User: An aspartate sits in a loop on the flavin prenyltransferase UbiX, from a Chloroflexota bacterium, at the site a minibinder is designed to cover.

The target sequence is: MTNQPGLVIAVSGASGAVLTNATVHQLLKFKIPLEIVCSDYGELMWKQETDERFRDAIARWSDLGDIRVHRPDNVAAPIASGSFPTRGMAVIPCSMATVGAIASGAGHNLLHRAADVTLKEKRPLVLVPRETPLSLIHLRNLTTLAEAGATILPPDPAFYLRPQSLDDVVEALATRILYALRVVPEIDAEHAWTGANN

The starting binder is: HRVNFDYPPGFSEAVKKFLRGKDLEALKAMYRYEKRPLRNFERLLKQVDPDSDEAEFLRLRIERSKANIKALEEIIAEKENS

Computed backbone of the complex, before any changes:
Amino acid sequence: MTNQPGLVIAVSGASGAVLTNATVHQLLKFKIPLEIVCSDYGELMWKQETDERFRDAIARWSDLGDIRVHRPDNVAAPIASGSFPTRGMAVIPCSMATVGAIASGAGHNLLHRAADVTLKEKRPLVLVPRETPLSLIHLRNLTTLAEAGATILPPDPAFYLRPQSLDDVVEALATRILYALRVVPEIDAEHAWTGANN
Amino acid sequence: HRVNFDYPPGFSEAVKKFLRGKDLEALKAMYRYEKRPLRNFERLLKQVDPDSDEAEFLRLRIERSKANIKALEEIIAEKENS
Repeated sequence: MTNQPGLVIAVSGASGAVLTNATVHQLLKFKIPLEIVCSDYGELMWKQETDERFRDAIARWSDLGDIRVHRPDNVAAPIASGSFPTRGMAVIPCSMATVGAIASGAGHNLLHRAADVTLKEKRPLVLVPRETPLSLIHLRNLTTLAEAGATILPPDPAFYLRPQSLDDVVEALATRILYALRVVPEIDAEHAWTGANN
Repeated sequence: HRVNFDYPPGFSEAVKKFLRGKDLEALKAMYRYEKRPLRNFERLLKQVDPDSDEAEFLRLRIERSKANIKALEEIIAEKENS
């Protein structure tokens, strides 16, 4: 167990629970403590997509490492304050409603407050928006957050790695998220283009 | 270190204390935010199997939302009357 600050991992109401799970697993292998918040629609989508309750995922993750779970209405939680140290935040997956709430500054739940703190404190904020097609309003909101310093990381498959399964795609994306969170080095032979290996 | 993932009603006393420190405009914005999804969750509850895990979650979420709305109304009234 390291004494480093932890990461905020947030789940909102978009498709992509498998990527959340893979990212949490990789982070816990690095023994990084996690502060977890799941929006109400995130809990509903988790159950619909995985047929497990979000609390069941929490139980599995708690067996793997140090996590603390916060209710989205607990606006007094430590992660709502800039004085509580974190090394960054990822929203995986990030719904377009969540993007809009953060981009406009109109967010009122803990997830939105933690994102605001992350931006204000100039810590890495990684947003994994899963939405297709995107509207102009969606694109403008994403642009606003990119201008504010967030990394916009849609879950596009890394076809150049020649994945053989969904698991390969998901694991490569999870590693890319860890890179964006500055958990792993910028250049990794697994994820760097090294030319044609013919 | 275990996490107790129960679904208790409403804001804790610590959260209520924190909210009493907020100005009236912020409290009114939070009140509108709490009210906004309630109608949708009530609609979704009618559409799901009443014996499902989804129905159980929606009932608890609706109960939480109503408790939080009541707490915000009380705190707002306190500030308007002081």

How are swaps in this binder judged?

Advisor: Each round compares one swap with the parent, the best design so far. All structures and binding changes come from a computer model's assessment of predicted interfaces, and none is measured. That aspartate is the target's Asp73, in the loop running from Arg71 to Ala76.

User: The first round changes Pro9 to Ser, in a binder loop where the proline has no steady target contact. Is this a worse binder than the parent?

Advisor: Yes, it is predicted to bind far worse, and the model cannot place it reliably. Contacts don't explain this, though proline's rigid ring may hold the loop in shape.

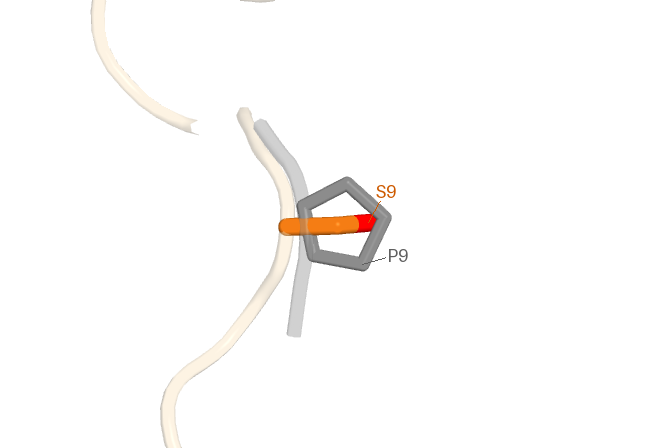
Pro9 to Ser is laid onto the parent's pose, with no target residue near enough to draw; close-ups show old side chains gray, new ones orange and target residues blue. Each close-up shows one of several predicted models, with close polar atoms joined by dashes; the text counts only contacts that most of the models share.

User: Glu34, on the binder's second helix, only grazes target Asp73. Is the Glu34 to Tyr variant worse at binding?

Advisor: No, it is predicted to be better, and becomes the parent. The tyrosine rests against target Asp73 and hydrogen-bonds to the backbone of target His108, while binder Arg64 lets go of Asp73. Linking two target loops, and removing an acid beside an acid, probably both help.

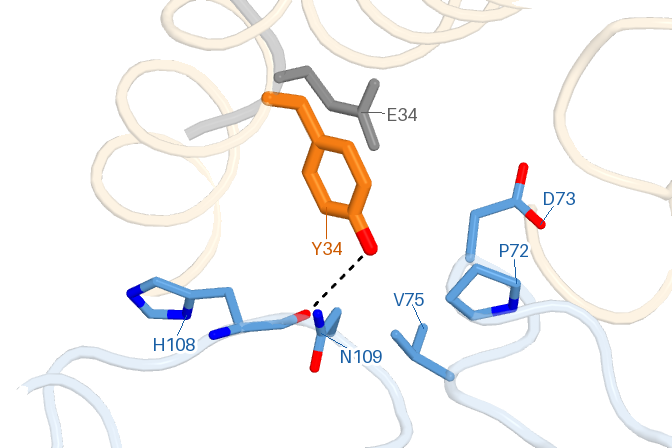
Glu34 to Tyr is shown with target Pro72, Asp73, Val75, His108 and Asn109.

User: Val15, on the first helix, lies against target Asn74. Does Val15 to Asp sacrifice binding strength?

Advisor: Yes, a great deal of predicted strength. The aspartate forms a salt bridge with target Arg71 and hydrogen bonds to the backbone of target Val75 and Ala76. However, binder Tyr34 loses its backbone bond and binder Tyr33 leaves target His112, which may outweigh those gains.

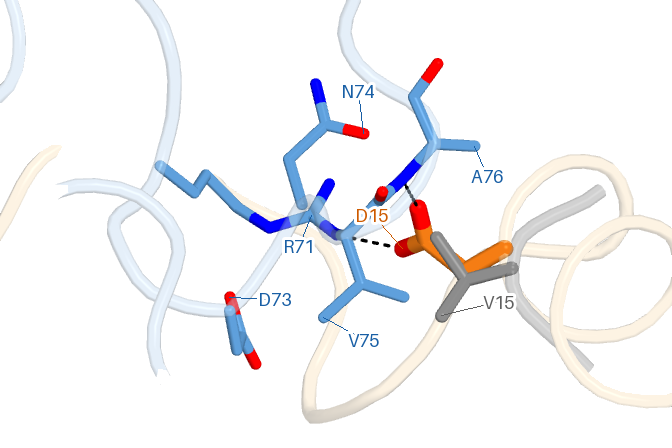
Val15 to Asp is shown with target Arg71, Asp73, Asn74, Val75 and Ala76.

User: Met30, on the second helix, touches target Val75 and His108. Which way does affinity move with Met30 to Asp?

Advisor: Upward, in the prediction, so this swap joins Tyr34 in the parent. The aspartate hydrogen-bonds to target His108. A short polar partner seems to suit that histidine better than a flexible, greasy one, even at the cost of some packing.

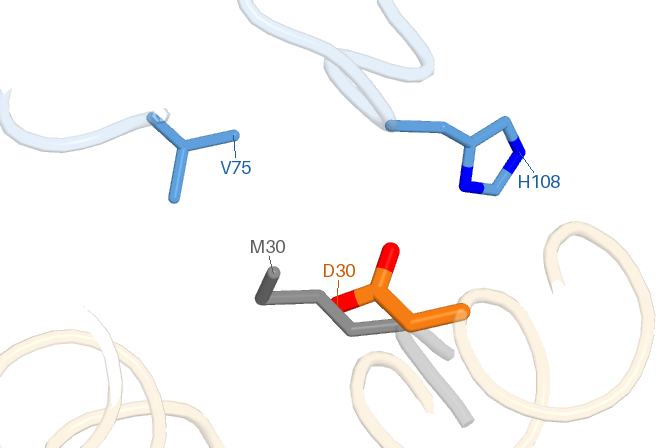
Met30 to Asp is shown with target Val75 and His108.

User: Val15 now touches target Asn74 and Val75. Does Val15 to Asp make a worse binder in this parent?

Advisor: No, it is predicted to bind about the same, and valine stays. The aspartate again bonds to the backbone of target Val75 and Ala76, but the binder's tyrosines keep their contacts. The two parents differ only at position 30, so Asp30 may steady that patch enough to tolerate the swap.

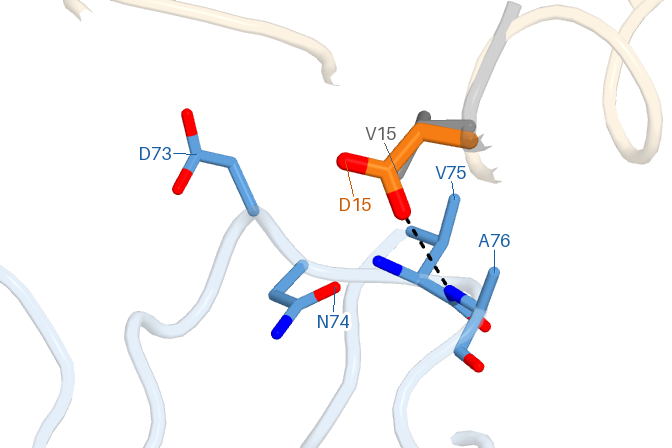
Val15 to Asp, in the newer parent, is shown with target Asp73, Asn74, Val75 and Ala76.

User: Lys22, in a binder loop, just brushes target Gly107. Is the Lys22 to Glu variant worse at binding?

Advisor: Yes, far worse by prediction, with no trustworthy placement on the target. So faint a contact doesn't account for that, although reversing the charge could disturb the binder itself.

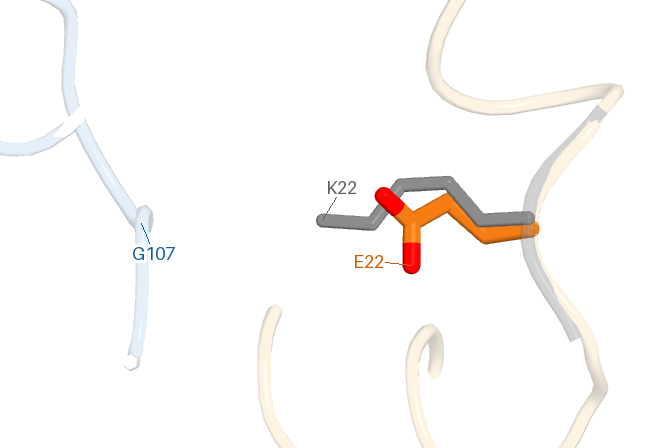
Lys22 to Glu is laid onto the parent's pose beside target Gly107.

User: Arg64, on the third helix, makes a salt bridge with target Asp40 and leans on target Arg71 despite their like charges. Does Arg64 to Glu cost binding strength?

Advisor: Yes, the computed loss is large. Glutamate pairs with target Arg71 but gives up the bridge to Asp40. With target Asp40 and Asp73 both nearby, this spot probably suits a long, positive side chain better overall.

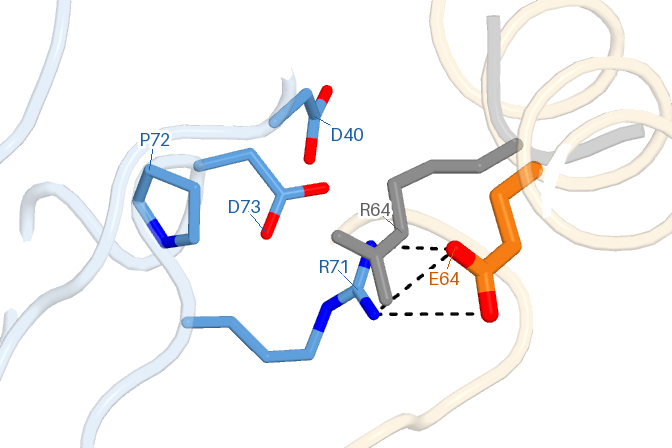
Arg64 to Glu is shown with target Asp40, Arg71, Pro72 and Asp73.

User: Phe5, in the binder's opening loop, rests on target Arg55. Where does affinity go with Phe5 to Leu?

Advisor: Predicted affinity rises, and Leu5 is carried forward. The leucine settles against target Val69, on a strand, and Arg71. A smaller, branched hydrophobic group may fit there more comfortably than a flat ring.

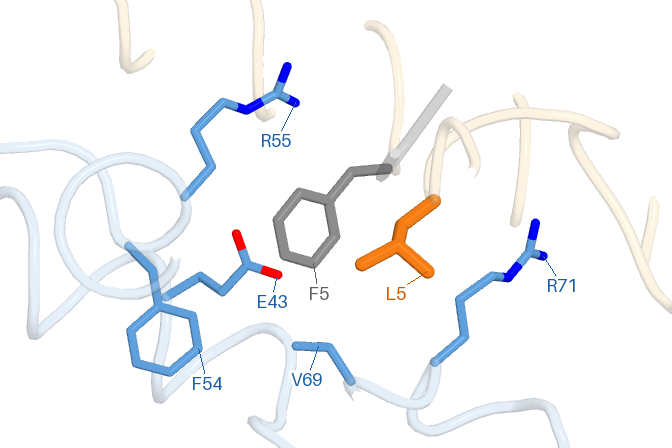
Phe5 to Leu is shown with target Glu43, Phe54, Arg55, Val69 and Arg71.

User: Arg61, on the third helix, forms salt bridges with target Asp40 and Glu43. Is the binder worse after Arg61 to His?

Advisor: Yes, it is expected to bind much worse. Histidine touches and hydrogen-bonds to target Glu43, but both salt bridges vanish. Being shorter and mostly neutral, it is presumably a poor match for two acids on the target helix.

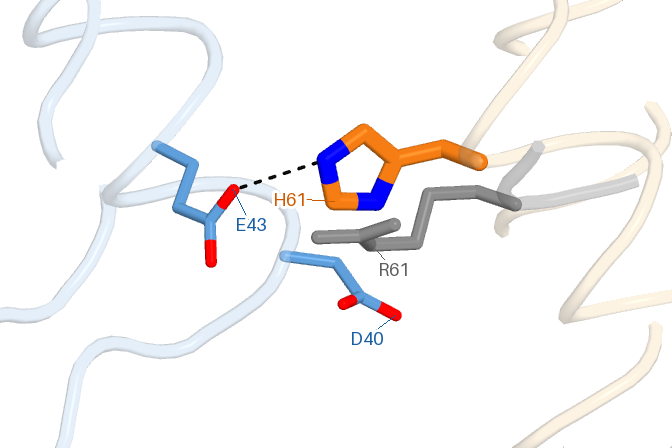
Arg61 to His is shown with target Asp40 and Glu43.

User: Ala14, on the first helix, hardly reaches target Ala76. Is the Ala14 to Thr variant worse at binding?

Advisor: No, it is predicted to be equivalent, and the parent is unchanged. Threonine also only skims target Ala76, suggesting an edge position with a little spare room.

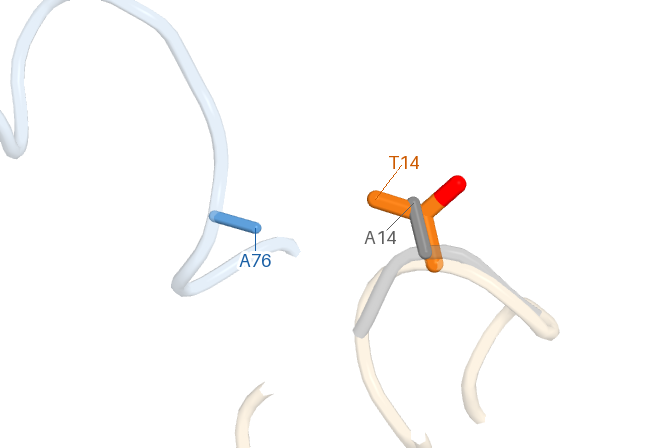
Ala14 to Thr is shown with target Ala76.

User: Asn68, on the third helix, hydrogen-bonds to target Asp73. Does Asn68 to Lys give up binding strength?

Advisor: Yes, modelled strength drops sharply. Lysine makes a salt bridge with target Asp73, yet binder Tyr34 loses its bond to target His108, and binder Pro9 loses a backbone bond it now makes to target Arg71. The longer side chain may push the neighboring contacts out of line.

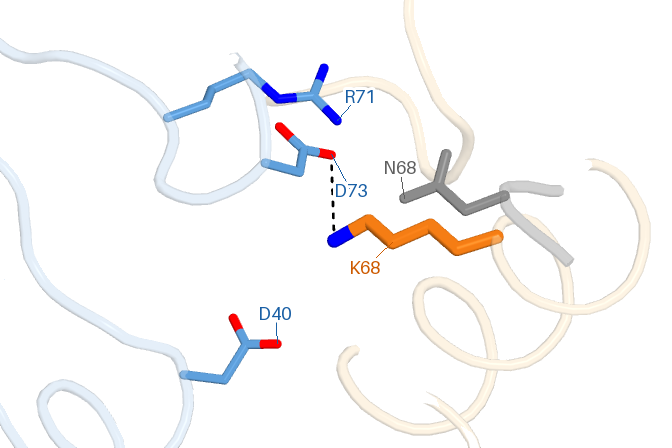
Asn68 to Lys is shown with target Asp40, Arg71 and Asp73.

User: Tyr34 lies against target Asp73 and bonds to the backbone of target His108. Which direction does affinity take with Tyr34 to Phe?

Advisor: Steeply downward, the model predicts. The ring still meets target Asp73, but the hydrogen bond is gone and several contacts elsewhere slip. Since only the hydroxyl is removed, that group appears to be an important anchor.

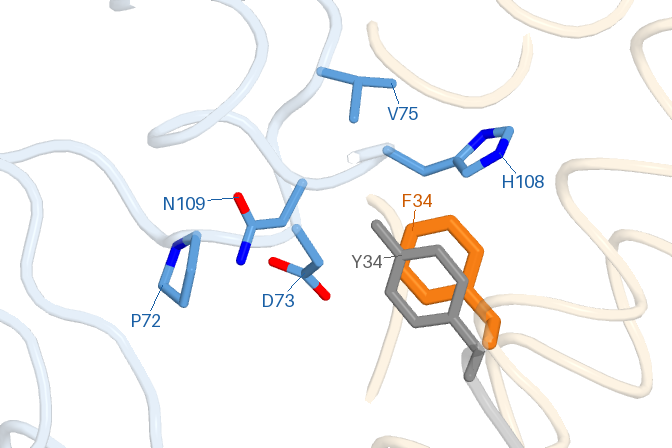
Tyr34 to Phe is shown with target Pro72, Asp73, Val75, His108 and Asn109.

User: In the present parent, Arg64 lies against the like-charged target Arg71. Does Arg64 to Leu make a worse binder?

Advisor: Yes, a far worse one in the prediction, with no dependable bound arrangement. Neither a negative nor a hydrophobic replacement does well, so arginine's reach and charge near the target's acids may matter, though its contacts in this parent don't show why.

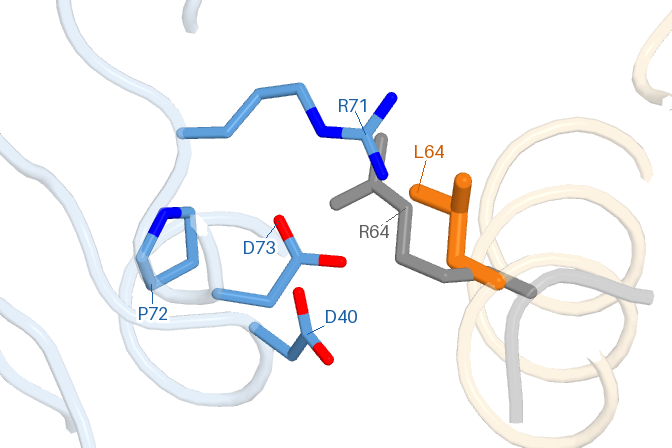
Arg64 to Leu is laid onto the parent's pose with target Asp40, Arg71, Pro72 and Asp73.

User: Glu54, on the third helix, sits against target Lys47. Is the Glu54 to Ile variant worse at binding?

Advisor: Yes, it is computed to be much worse, and its position on the target is uncertain. Isoleucine removes a negative charge beside the target's lysine, and its branched shape may suit the helix less well.

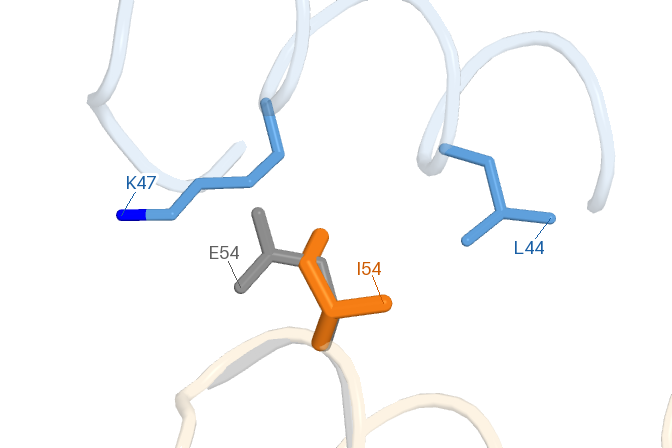
Glu54 to Ile is laid onto the parent's pose with target Leu44 and Lys47.

User: Back at Tyr34, which links target Asp73 and His108, does Tyr34 to Gln sacrifice strength?

Advisor: Yes, predicted strength falls a long way, and no convincing complex emerges. Glutamine can hydrogen-bond but lacks tyrosine's ring and reach. Taken with the glutamate and phenylalanine results, this suggests the position needs ring and hydroxyl together.

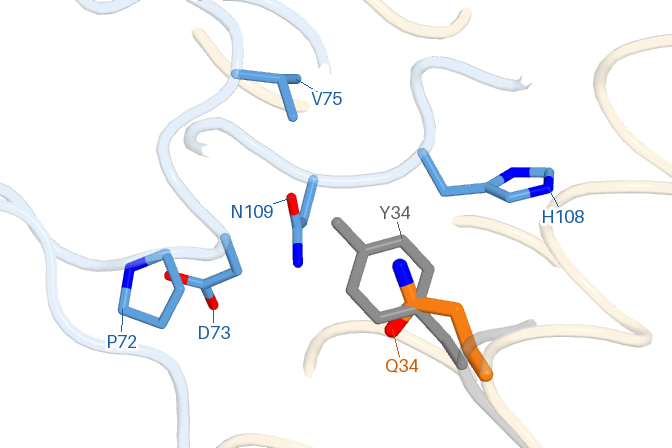
Tyr34 to Gln is laid onto the parent's pose with target Pro72, Asp73, Val75, His108 and Asn109.

User: Its neighbor Tyr33 nestles against target His108, Asn109 and His112, hydrogen-bonding to Asn109. How does affinity move with Tyr33 to Phe?

Advisor: Far downward in the model, which finds no reliable way to seat the binder. The missing hydroxyl is the likely cause, since a bare ring offers this polar patch no equivalent hydrogen bond.

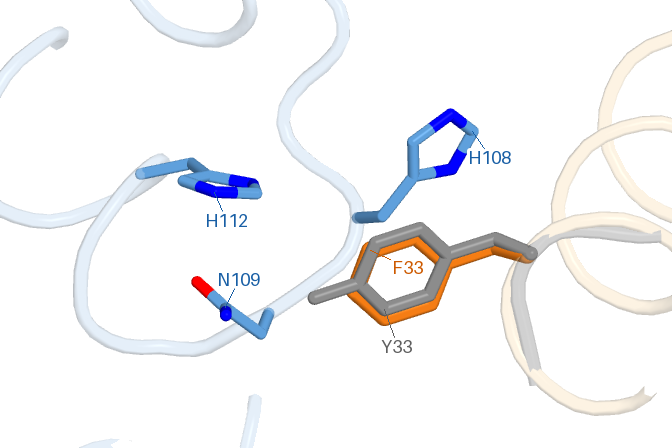
Tyr33 to Phe is laid onto the parent's pose with target His108, Asn109 and His112.

User: Phe11, in the opening loop, presses on target Asp73. Is the binder worse after Phe11 to Leu?

Advisor: Yes, it is predicted to bind far worse. Leucine still touches target Asp73, but binder Pro9 loses its backbone bond to target Arg71, and binder Phe57 leaves target Asp40. The larger ring may brace the loop, though the direct contact alone doesn't explain the drop.

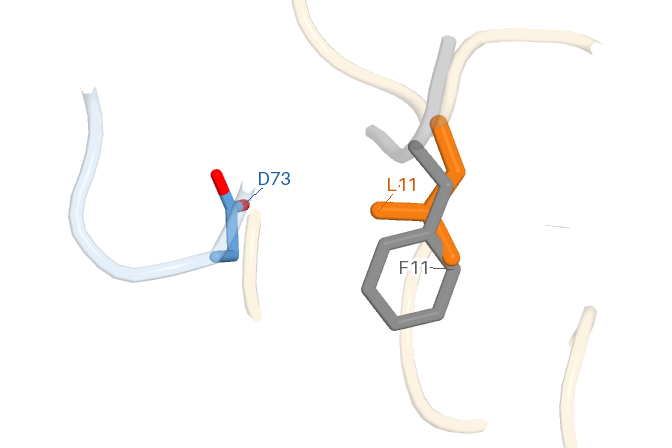
Phe11 to Leu is shown with target Asp73.

User: Which design comes out best overall?

Advisor: The one combining Glu34 to Tyr, Met30 to Asp and Phe5 to Leu. It is predicted to bind far better than the start, with a confidently modelled interface.

Its sequence is: HRVNLDYPPGFSEAVKKFLRGKDLEALKADYRYYKRPLRNFERLLKQVDPDSDEAEFLRLRIERSKANIKALEEIIAEKENS

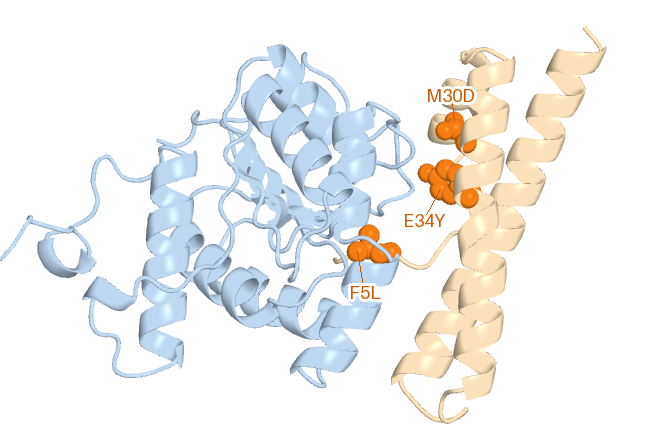
The final complex shows the target in pale blue, the binder in pale orange and the side chains changed from the start as orange spheres.

User: What does this target want from a binder?

Advisor: The predictions favor hydrogen-bonding partners around target His108 and Asn109, supplied by the binder's Asp30, Tyr33 and Tyr34. Both tyrosines seem to need their hydroxyls. Around target Asp73, they favor aromatic rings at binder positions 11 and 34 and a short, neutral asparagine at 68. Along target Val69 and Arg71, they favor leucine at binder position 5 and proline at 9, in a loop whose backbone bonds to Arg71.

On the binder's third helix, they favor Arg61 facing target Asp40 and Glu43, Arg64 nearby, and Glu54 beside target Lys47. Binder position 14 tolerates threonine, while aspartate at 15 is neutral at best.

The predictions argue against removing those hydroxyls or charges, shrinking binder Phe11, or reversing the charge of binder Lys22. They also discourage adding a salt bridge at the expense of existing contacts, since new ones at binder positions 15, 64 and 68 each come with a large predicted loss.